Substitutions in a nanobody directed at a PARP-type domain-containing protein

The target is a PARP-type domain-containing protein from the bacterial candidate phyla, and the sequence used may represent one domain of it. The site spans strands, helices and adjoining loops, with nonpolar side chains lying among charged ones.

Target sequence: MDEHTLREKARSVLHNGKLPNRRPDRTWGGPGVGAACAICDLPVARDQMEFEIQFVRDGDSPGLDKYHVHIRCFAAWELERKRDEH

Starting nanobody (VHH) sequence: QVQLQESGGGLVQAGGSLRLSCTTSGFISDPAILSWFRQAPGEEREFVGAIRRSDGDTDYADSVKGRFTISRDNAKNTFYLQMNSLKTEDTAVYYCAAFVWPRDSVNTPDLYWGQGTQVTVSS

This is the structural model for those sequences.
Amino acid sequence: MDEHTLREKARSVLHNGKLPNRRPDRTWGGPGVGAACAICDLPVARDQMEFEIQFVRDGDSPGLDKYHVHIRCFAAWELERKRDEH
Amino acid sequence: QVQLQESGGGLVQAGGSLRLSCTTSGFISDPAILSWFRQAPGEEREFVGAIRRSDGDTDYADSVKGRFTISRDNAKNTFYLQMNSLKTEDTAVYYCAAFVWPRDSVNTPDLYWGQGTQVTVSS
Repeated sequence: MDEHTLREKARSVLHNGKLPNRRPDRTWGGPGVGAACAICDLPVARDQMEFEIQFVRDGDSPGLDKYHVHIRCFAAWELERKRDEH
Repeated sequence: QVQLQESGGGLVQAGGSLRLSCTTSGFISDPAILSWFRQAPGEEREFVGAIRRSDGDTDYADSVKGRFTISRDNAKNTFYLQMNSLKTEDTAVYYCAAFVWPRDSVNTPDLYWGQGTQVTVSS
């Protein structure tokens, strides 16, 4: 997947509510486990690095939402998110 | 807080080698992910690779796998990109980046970027 397409996907995920439009509450880095990346939808392979990002839900449905992302996809999403902070 | 400075860029002939360095200032604790990105004119910033500071585990973009190697020297607060078998397509501004978990915040990394260093591969 080229970087232009990745940035479009990161913008889409940021604005369509698939991920909260805020910093994750917790993030862990580690080897991929084959889970689908929340940003690009491709698996994070075992020879790749991943972030597991977590968002705490409060209110009527308390819980913890967990997502897996590639390092490159997390960086793209963070760059798009910071761009929108204006 | 954390500042990153790249060095080692320059002009090199195709097939040649070049080693980039990124020196970090300020305190970096584990876990931290140290990364290289690059950007050619008119393109988006492209992931090159990453190394986990604690154990040296690495991840590379397919376009550089087998030709580029990331390493770190934690005692010198420095990490490196060894570029071998360079191609003209590798011409770009190379940026170092760090995903750093601050000690006084929850488990969300901050992302810091260097200023970039130009690498030009001539045929």

All structures and binding effects described here are computed, not measured. Initially, the binder's CDR3 sets Phe99 against target Phe51, Ile71 and Phe74, while Trp101 and Thr108 hydrogen-bond to the target backbone. CDR2 meets target Gln48 and Met49, and framework residues lean on the helices. Each trial alters the baseline, the best design so far, and is compared with it. A substitution is carried forward only if it improves on the baseline.

Trial 1, p.Asp110Tyr in CDR3, is predicted to be beneficial. The aspartate forms a salt bridge with target Arg23, whereas the tyrosine packs against that residue. An aromatic ring can offer arginine a broad contact surface, which may be worth more here than the charge pair. Tyr110 enters the baseline.

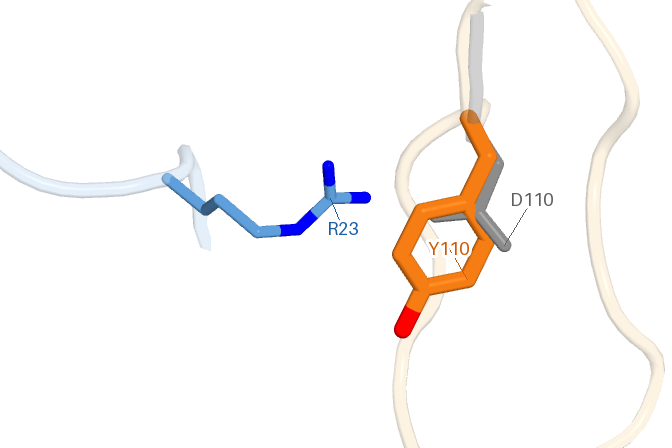
Binder p.Asp110Tyr beside target Arg23, with the old side chain in gray, the new in orange and the target in blue. Only one of the repeated predictions is pictured each time, with dashes for its possible hydrogen bonds; the text counts only contacts that most of the models share.

In trial 2, p.Thr108Glu in CDR3 is computed to be strongly unfavorable. Thr108 touches target Arg23 and Pro24 and makes hydrogen bonds to Arg23, Thr27 and the Pro24 backbone. The variant cannot be placed reliably on the target, so disruption of this network is only a plausible explanation.

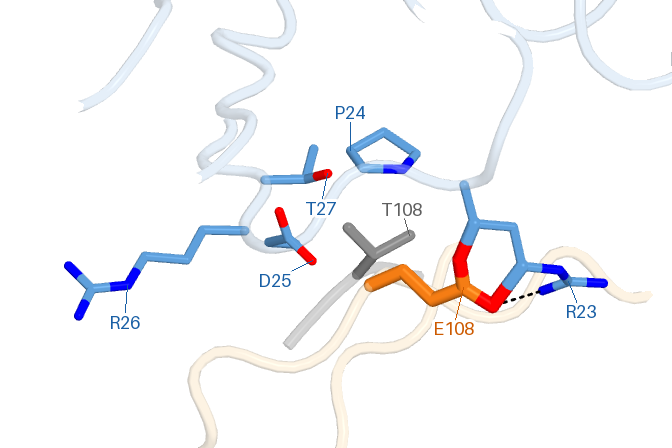
Binder p.Thr108Glu with target Arg23 through Thr27.

Trial 3 introduces p.Asn107Tyr in CDR3 and is inferior by the score. The backbone hydrogen bond to target Thr27 persists, and the ring adds contact with target Arg26. However, binder Thr108 loses its bond to Thr27 and binder Leu111 leaves target Ala75, suggesting that the loop shifts to accommodate the ring.

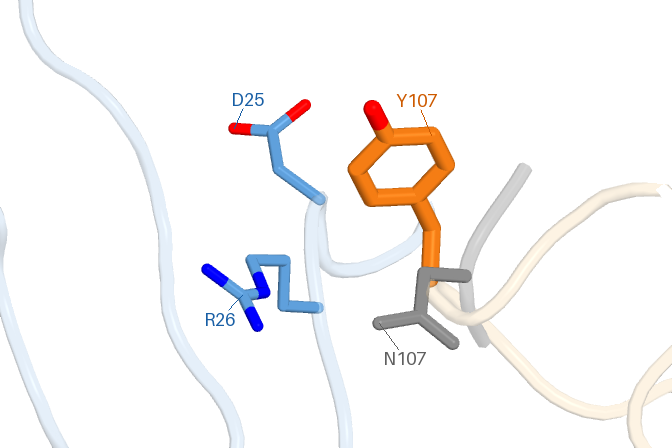
Binder p.Asn107Tyr with target Asp25 and Arg26.

Trial 4, p.Leu111Phe in CDR3, is expected to reduce affinity. The leucine rests on Ala75 in a target helix. A rigid ring may fit there less easily, but the variant's modelled position is too uncertain to show why it falls behind.

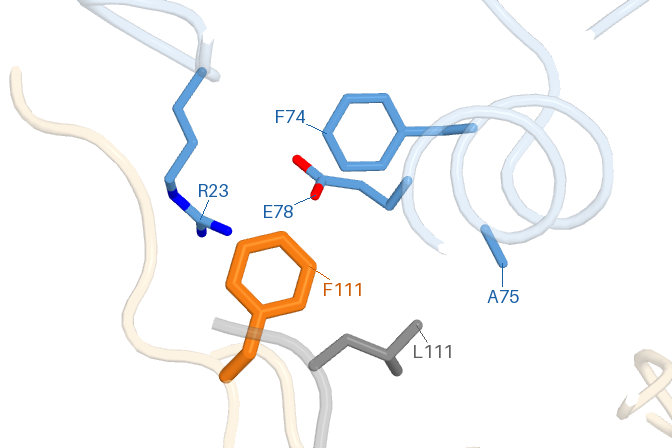
Binder p.Leu111Phe with target Arg23, Phe74, Ala75 and Glu78.

In trial 5, p.Asp57Met in CDR2 is predicted to boost binding greatly. The aspartate touches only target Met49. Methionine keeps that contact and reaches target Pro31, while binder Ala50 also comes against Met49. A flexible, nonpolar chain probably suits these hydrophobic partners better than a carboxylate, which is costly to remove from water. Met57 joins Tyr110 in the baseline.

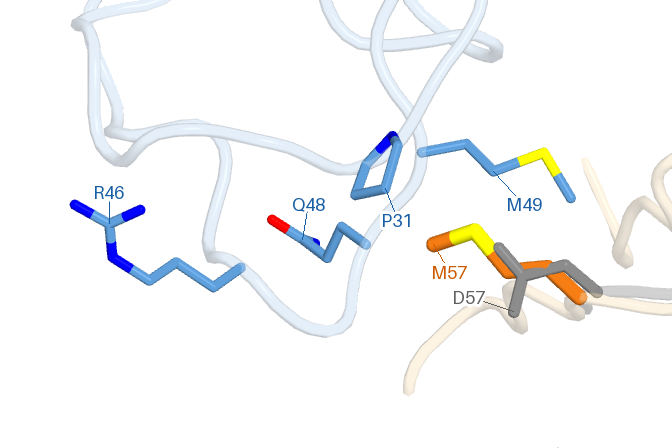
Binder p.Asp57Met with target Pro31, Arg46, Gln48 and Met49.

Trial 6, p.Leu111Thr, is predicted to be deleterious. In this baseline the leucine lies against target Glu78, and threonine replaces that packing with a hydrogen bond. The polar contact apparently does not repay the loss of nonpolar surface.

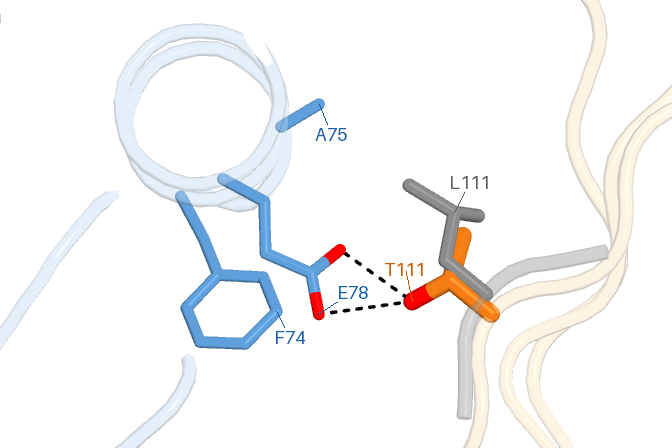
Binder p.Leu111Thr with target Phe74, Ala75 and Glu78.

With p.Thr108Gln, trial 7 is far inferior by the score. Glutamine still touches and hydrogen-bonds to target Arg23, but lacks threonine's contact with target Pro24 and its bond to Thr27. The longer chain probably holds its polar group too far out to stand in for the hydroxyl.

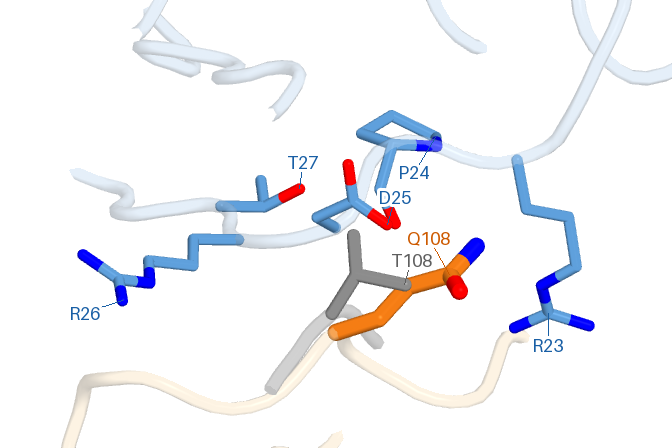
Binder p.Thr108Gln with target Arg23 through Thr27.

Trial 8, p.Thr108Ile, is expected to reduce affinity sharply. Isoleucine is branched like threonine and preserves packing with target Arg23 and Pro24, yet the hydrogen bonds to Arg23 and Thr27 disappear. Similar shape without the hydroxyl thus seems insufficient.

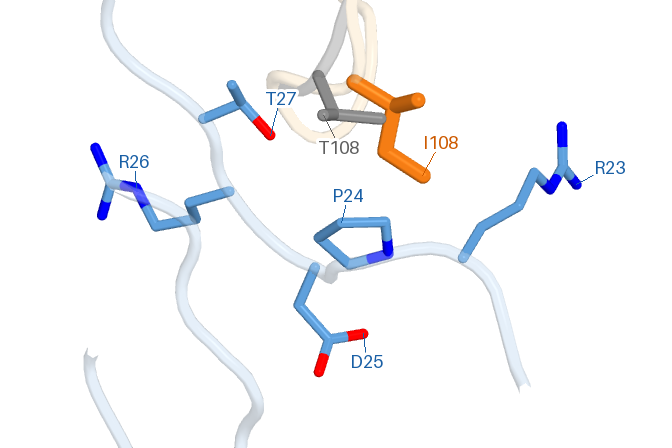
Binder p.Thr108Ile with target Arg23 through Thr27.

In trial 9, p.Phe99Ile in CDR3 is computed to be highly unfavorable. Isoleucine retains target Phe51 and Phe74 but no longer reaches Ile71. Binder Asn107 and Thr108 also lose their hydrogen bonds to target Thr27, as does binder Pro109 to target Arg23. The ring may both cover the hydrophobic patch and support the rest of CDR3.

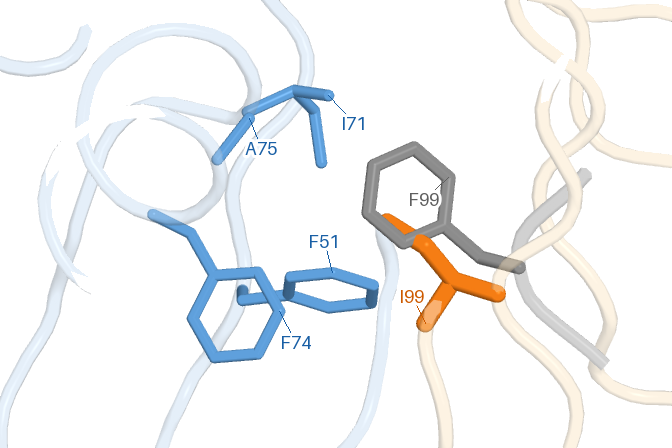
Binder p.Phe99Ile with target Phe51, Ile71, Phe74 and Ala75.

Trial 10 repeats p.Thr108Glu, now alongside Met57, and is predicted to be severely deleterious. Glutamate forms a salt bridge with target Arg23 but gives up threonine's hydrogen bonds and its contact with target Pro24. Binder Asn107 loses its bond to target Thr27, and binder Ala50 parts from target Met49. Complementary charge appears to be a poor replacement for threonine's close fit.

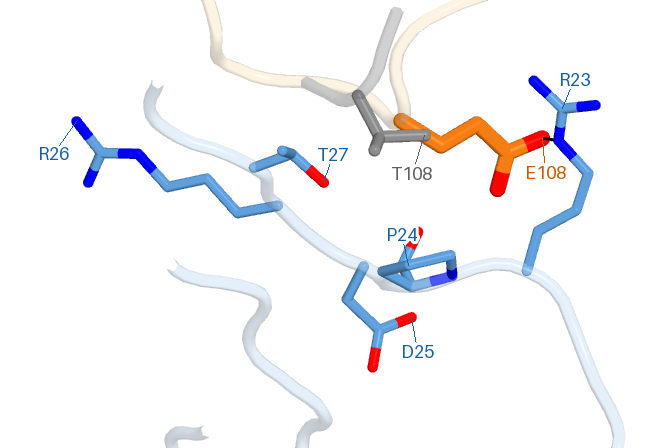
Binder p.Thr108Glu with target Arg23 through Thr27.

Trial 11, p.Trp101Tyr in CDR3, is predicted to diminish binding. Tryptophan contacts target Thr27 and Phe51 and donates a hydrogen bond to the Thr27 backbone. Tyrosine keeps only the Thr27 packing, and binder Thr108 disengages from target Arg23 and Pro24. The indole likely combines a breadth and donor geometry that tyrosine cannot match.

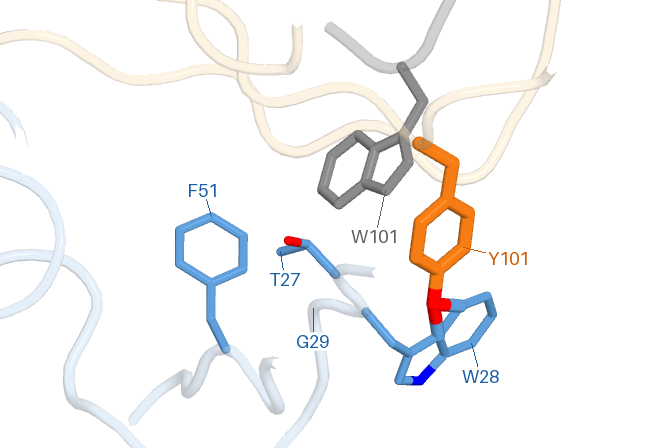
Binder p.Trp101Tyr with target Thr27, Trp28, Gly29 and Phe51.

In trial 12, p.Leu111Tyr is markedly inferior by the score. Tyrosine adds target Phe74 to the existing Glu78 contact. Meanwhile, binder Thr108 loses its bond to target Arg23 and its packing with Pro24, and binder Ala50 leaves target Met49. Together with the phenylalanine result, this suggests that a ring here unsettles the wider interface.

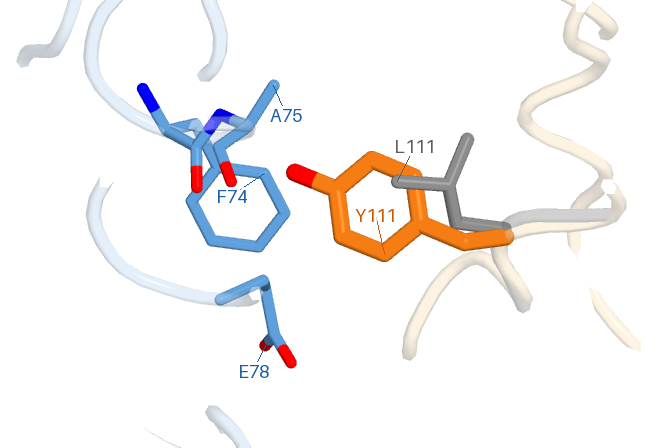
Binder p.Leu111Tyr with target Phe74, Ala75 and Glu78.

Trial 13, p.Pro109Asn in CDR3, is computed to be unfavorable. Proline rests on target Thr27 and bonds through its backbone to target Arg23, whereas asparagine merely grazes Arg23. Binder Trp101 and Asn107 lose their bonds to Thr27, binder Thr108 stops packing against Arg23, and binder Glu46 approaches the like-charged target Glu3. A nonpolar residue at 109 may help keep the loop seated.

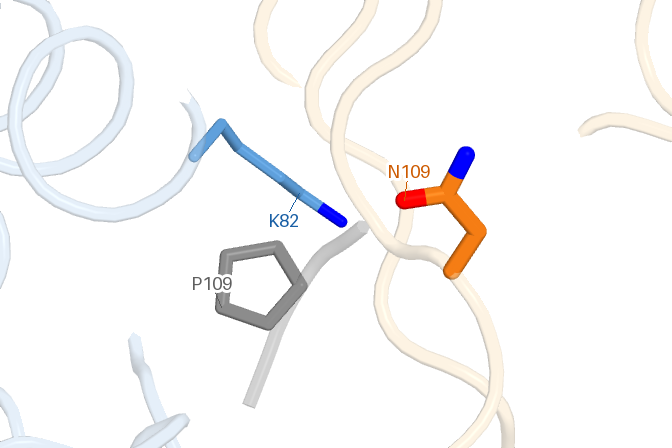
Binder p.Pro109Asn with target Lys82, the old binder superimposed on the new pose.

Trial 14, p.Asn107Asp, is predicted to be neutral, so asparagine stays. Both residues make the same backbone-to-backbone hydrogen bond with target Thr27, which may explain why a side chain of similar size is tolerated. Binder Thr108 gains a bond to the target Pro24 backbone without evident benefit.

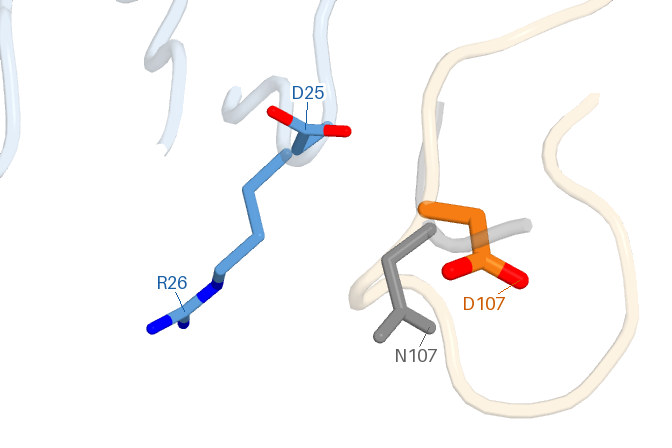
Binder p.Asn107Asp with target Asp25 and Arg26.

In trial 15, p.Phe99Val is predicted to diminish binding greatly. Valine reaches target Phe51 but neither Ile71 nor Phe74. Binder Asn107 and Thr108 again lose their bonds to target Thr27. As with isoleucine, a smaller, branched chain seems unable to fill the ring's place.

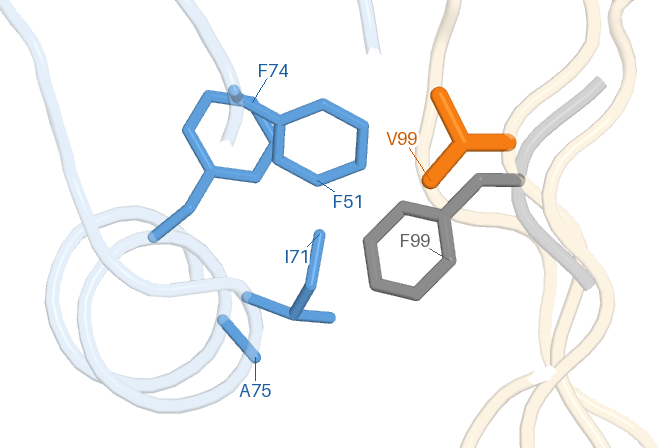
Binder p.Phe99Val with target Phe51, Ile71, Phe74 and Ala75.

Trial 16, p.Pro109Leu, is expected to leave affinity about unchanged and is not retained. Leucine keeps target Thr27 and adds Phe51 and Phe74, but the backbone bonds from binder positions 108 and 109 to target Arg23 are lost. Contacts also shift in CDR1 and the framework, and the gains and losses may cancel.

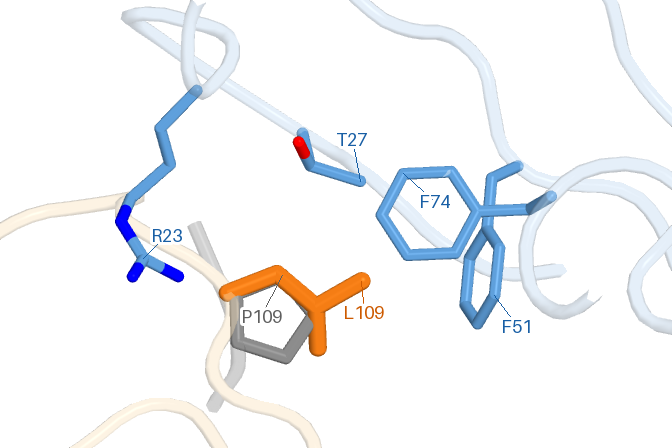
Binder p.Pro109Leu with target Arg23, Thr27, Phe51 and Phe74.

Trial 17, p.Pro109Val, is expected to enhance affinity. Valine preserves proline's backbone bond to target Arg23 and its Thr27 contact while also reaching Phe74. Binder Thr108 trades its bond to Arg23 for one to the target Pro24 backbone. Valine seems to add nonpolar contact with less disturbance than leucine, and it enters the baseline.

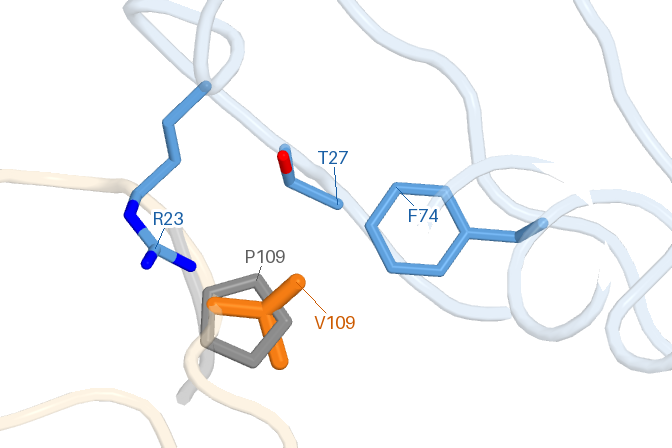
Binder p.Pro109Val with target Arg23, Thr27 and Phe74.

In trial 18, p.Asp59Val in CDR2 is predicted to be strongly deleterious. Valine maintains packing with target Gln48 and Met49 but lacks aspartate's hydrogen bond to the Met49 backbone. That loss is the likeliest cause, and a new contact between binder Val109 and target Phe51 does not compensate.

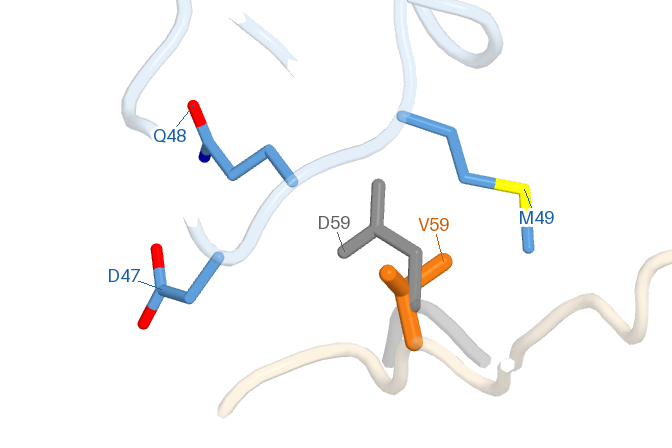
Binder p.Asp59Val with target Asp47, Gln48 and Met49.

The best design of the series is p.Asp57Met + p.Pro109Val + p.Asp110Tyr. It is far superior to the start by the score, and its interface is modelled with confidence.

Final sequence: QVQLQESGGGLVQAGGSLRLSCTTSGFISDPAILSWFRQAPGEEREFVGAIRRSDGMTDYADSVKGRFTISRDNAKNTFYLQMNSLKTEDTAVYYCAAFVWPRDSVNTVYLYWGQGTQVTVSS

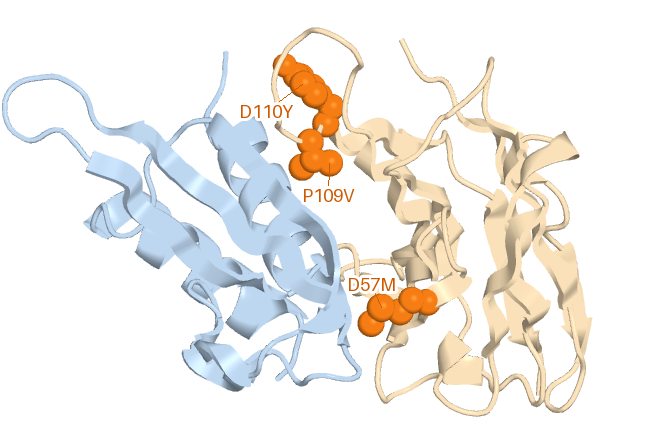
The final complex, with the target in pale blue, the binder in pale orange and the side chains of p.Asp57Met + p.Pro109Val + p.Asp110Tyr as orange spheres.

Against this target, the predictions favor a CDR3 that covers the hydrophobic patch of Phe51, Ile71 and Phe74 while hydrogen-bonding along Arg23 to Thr27. On the binder, that means phenylalanine at 99, tryptophan at 101 and the small, hydroxyl-bearing threonine at 108. Around them, the preferences are compact, nonpolar valine at 109, tyrosine at 110, leucine at 111, and either asparagine or aspartate at 107. In CDR2, the predictions favor methionine at 57, facing target Pro31 and Met49, and a hydrogen-bonding aspartate at 59. Framework contacts with the helices complete the interface but are untested. Changes to avoid are smaller side chains at 99 or 101, larger ones at 108, rings at 107 or 111, polar residues at 109 or 111, and loss of the hydrogen bond at 59.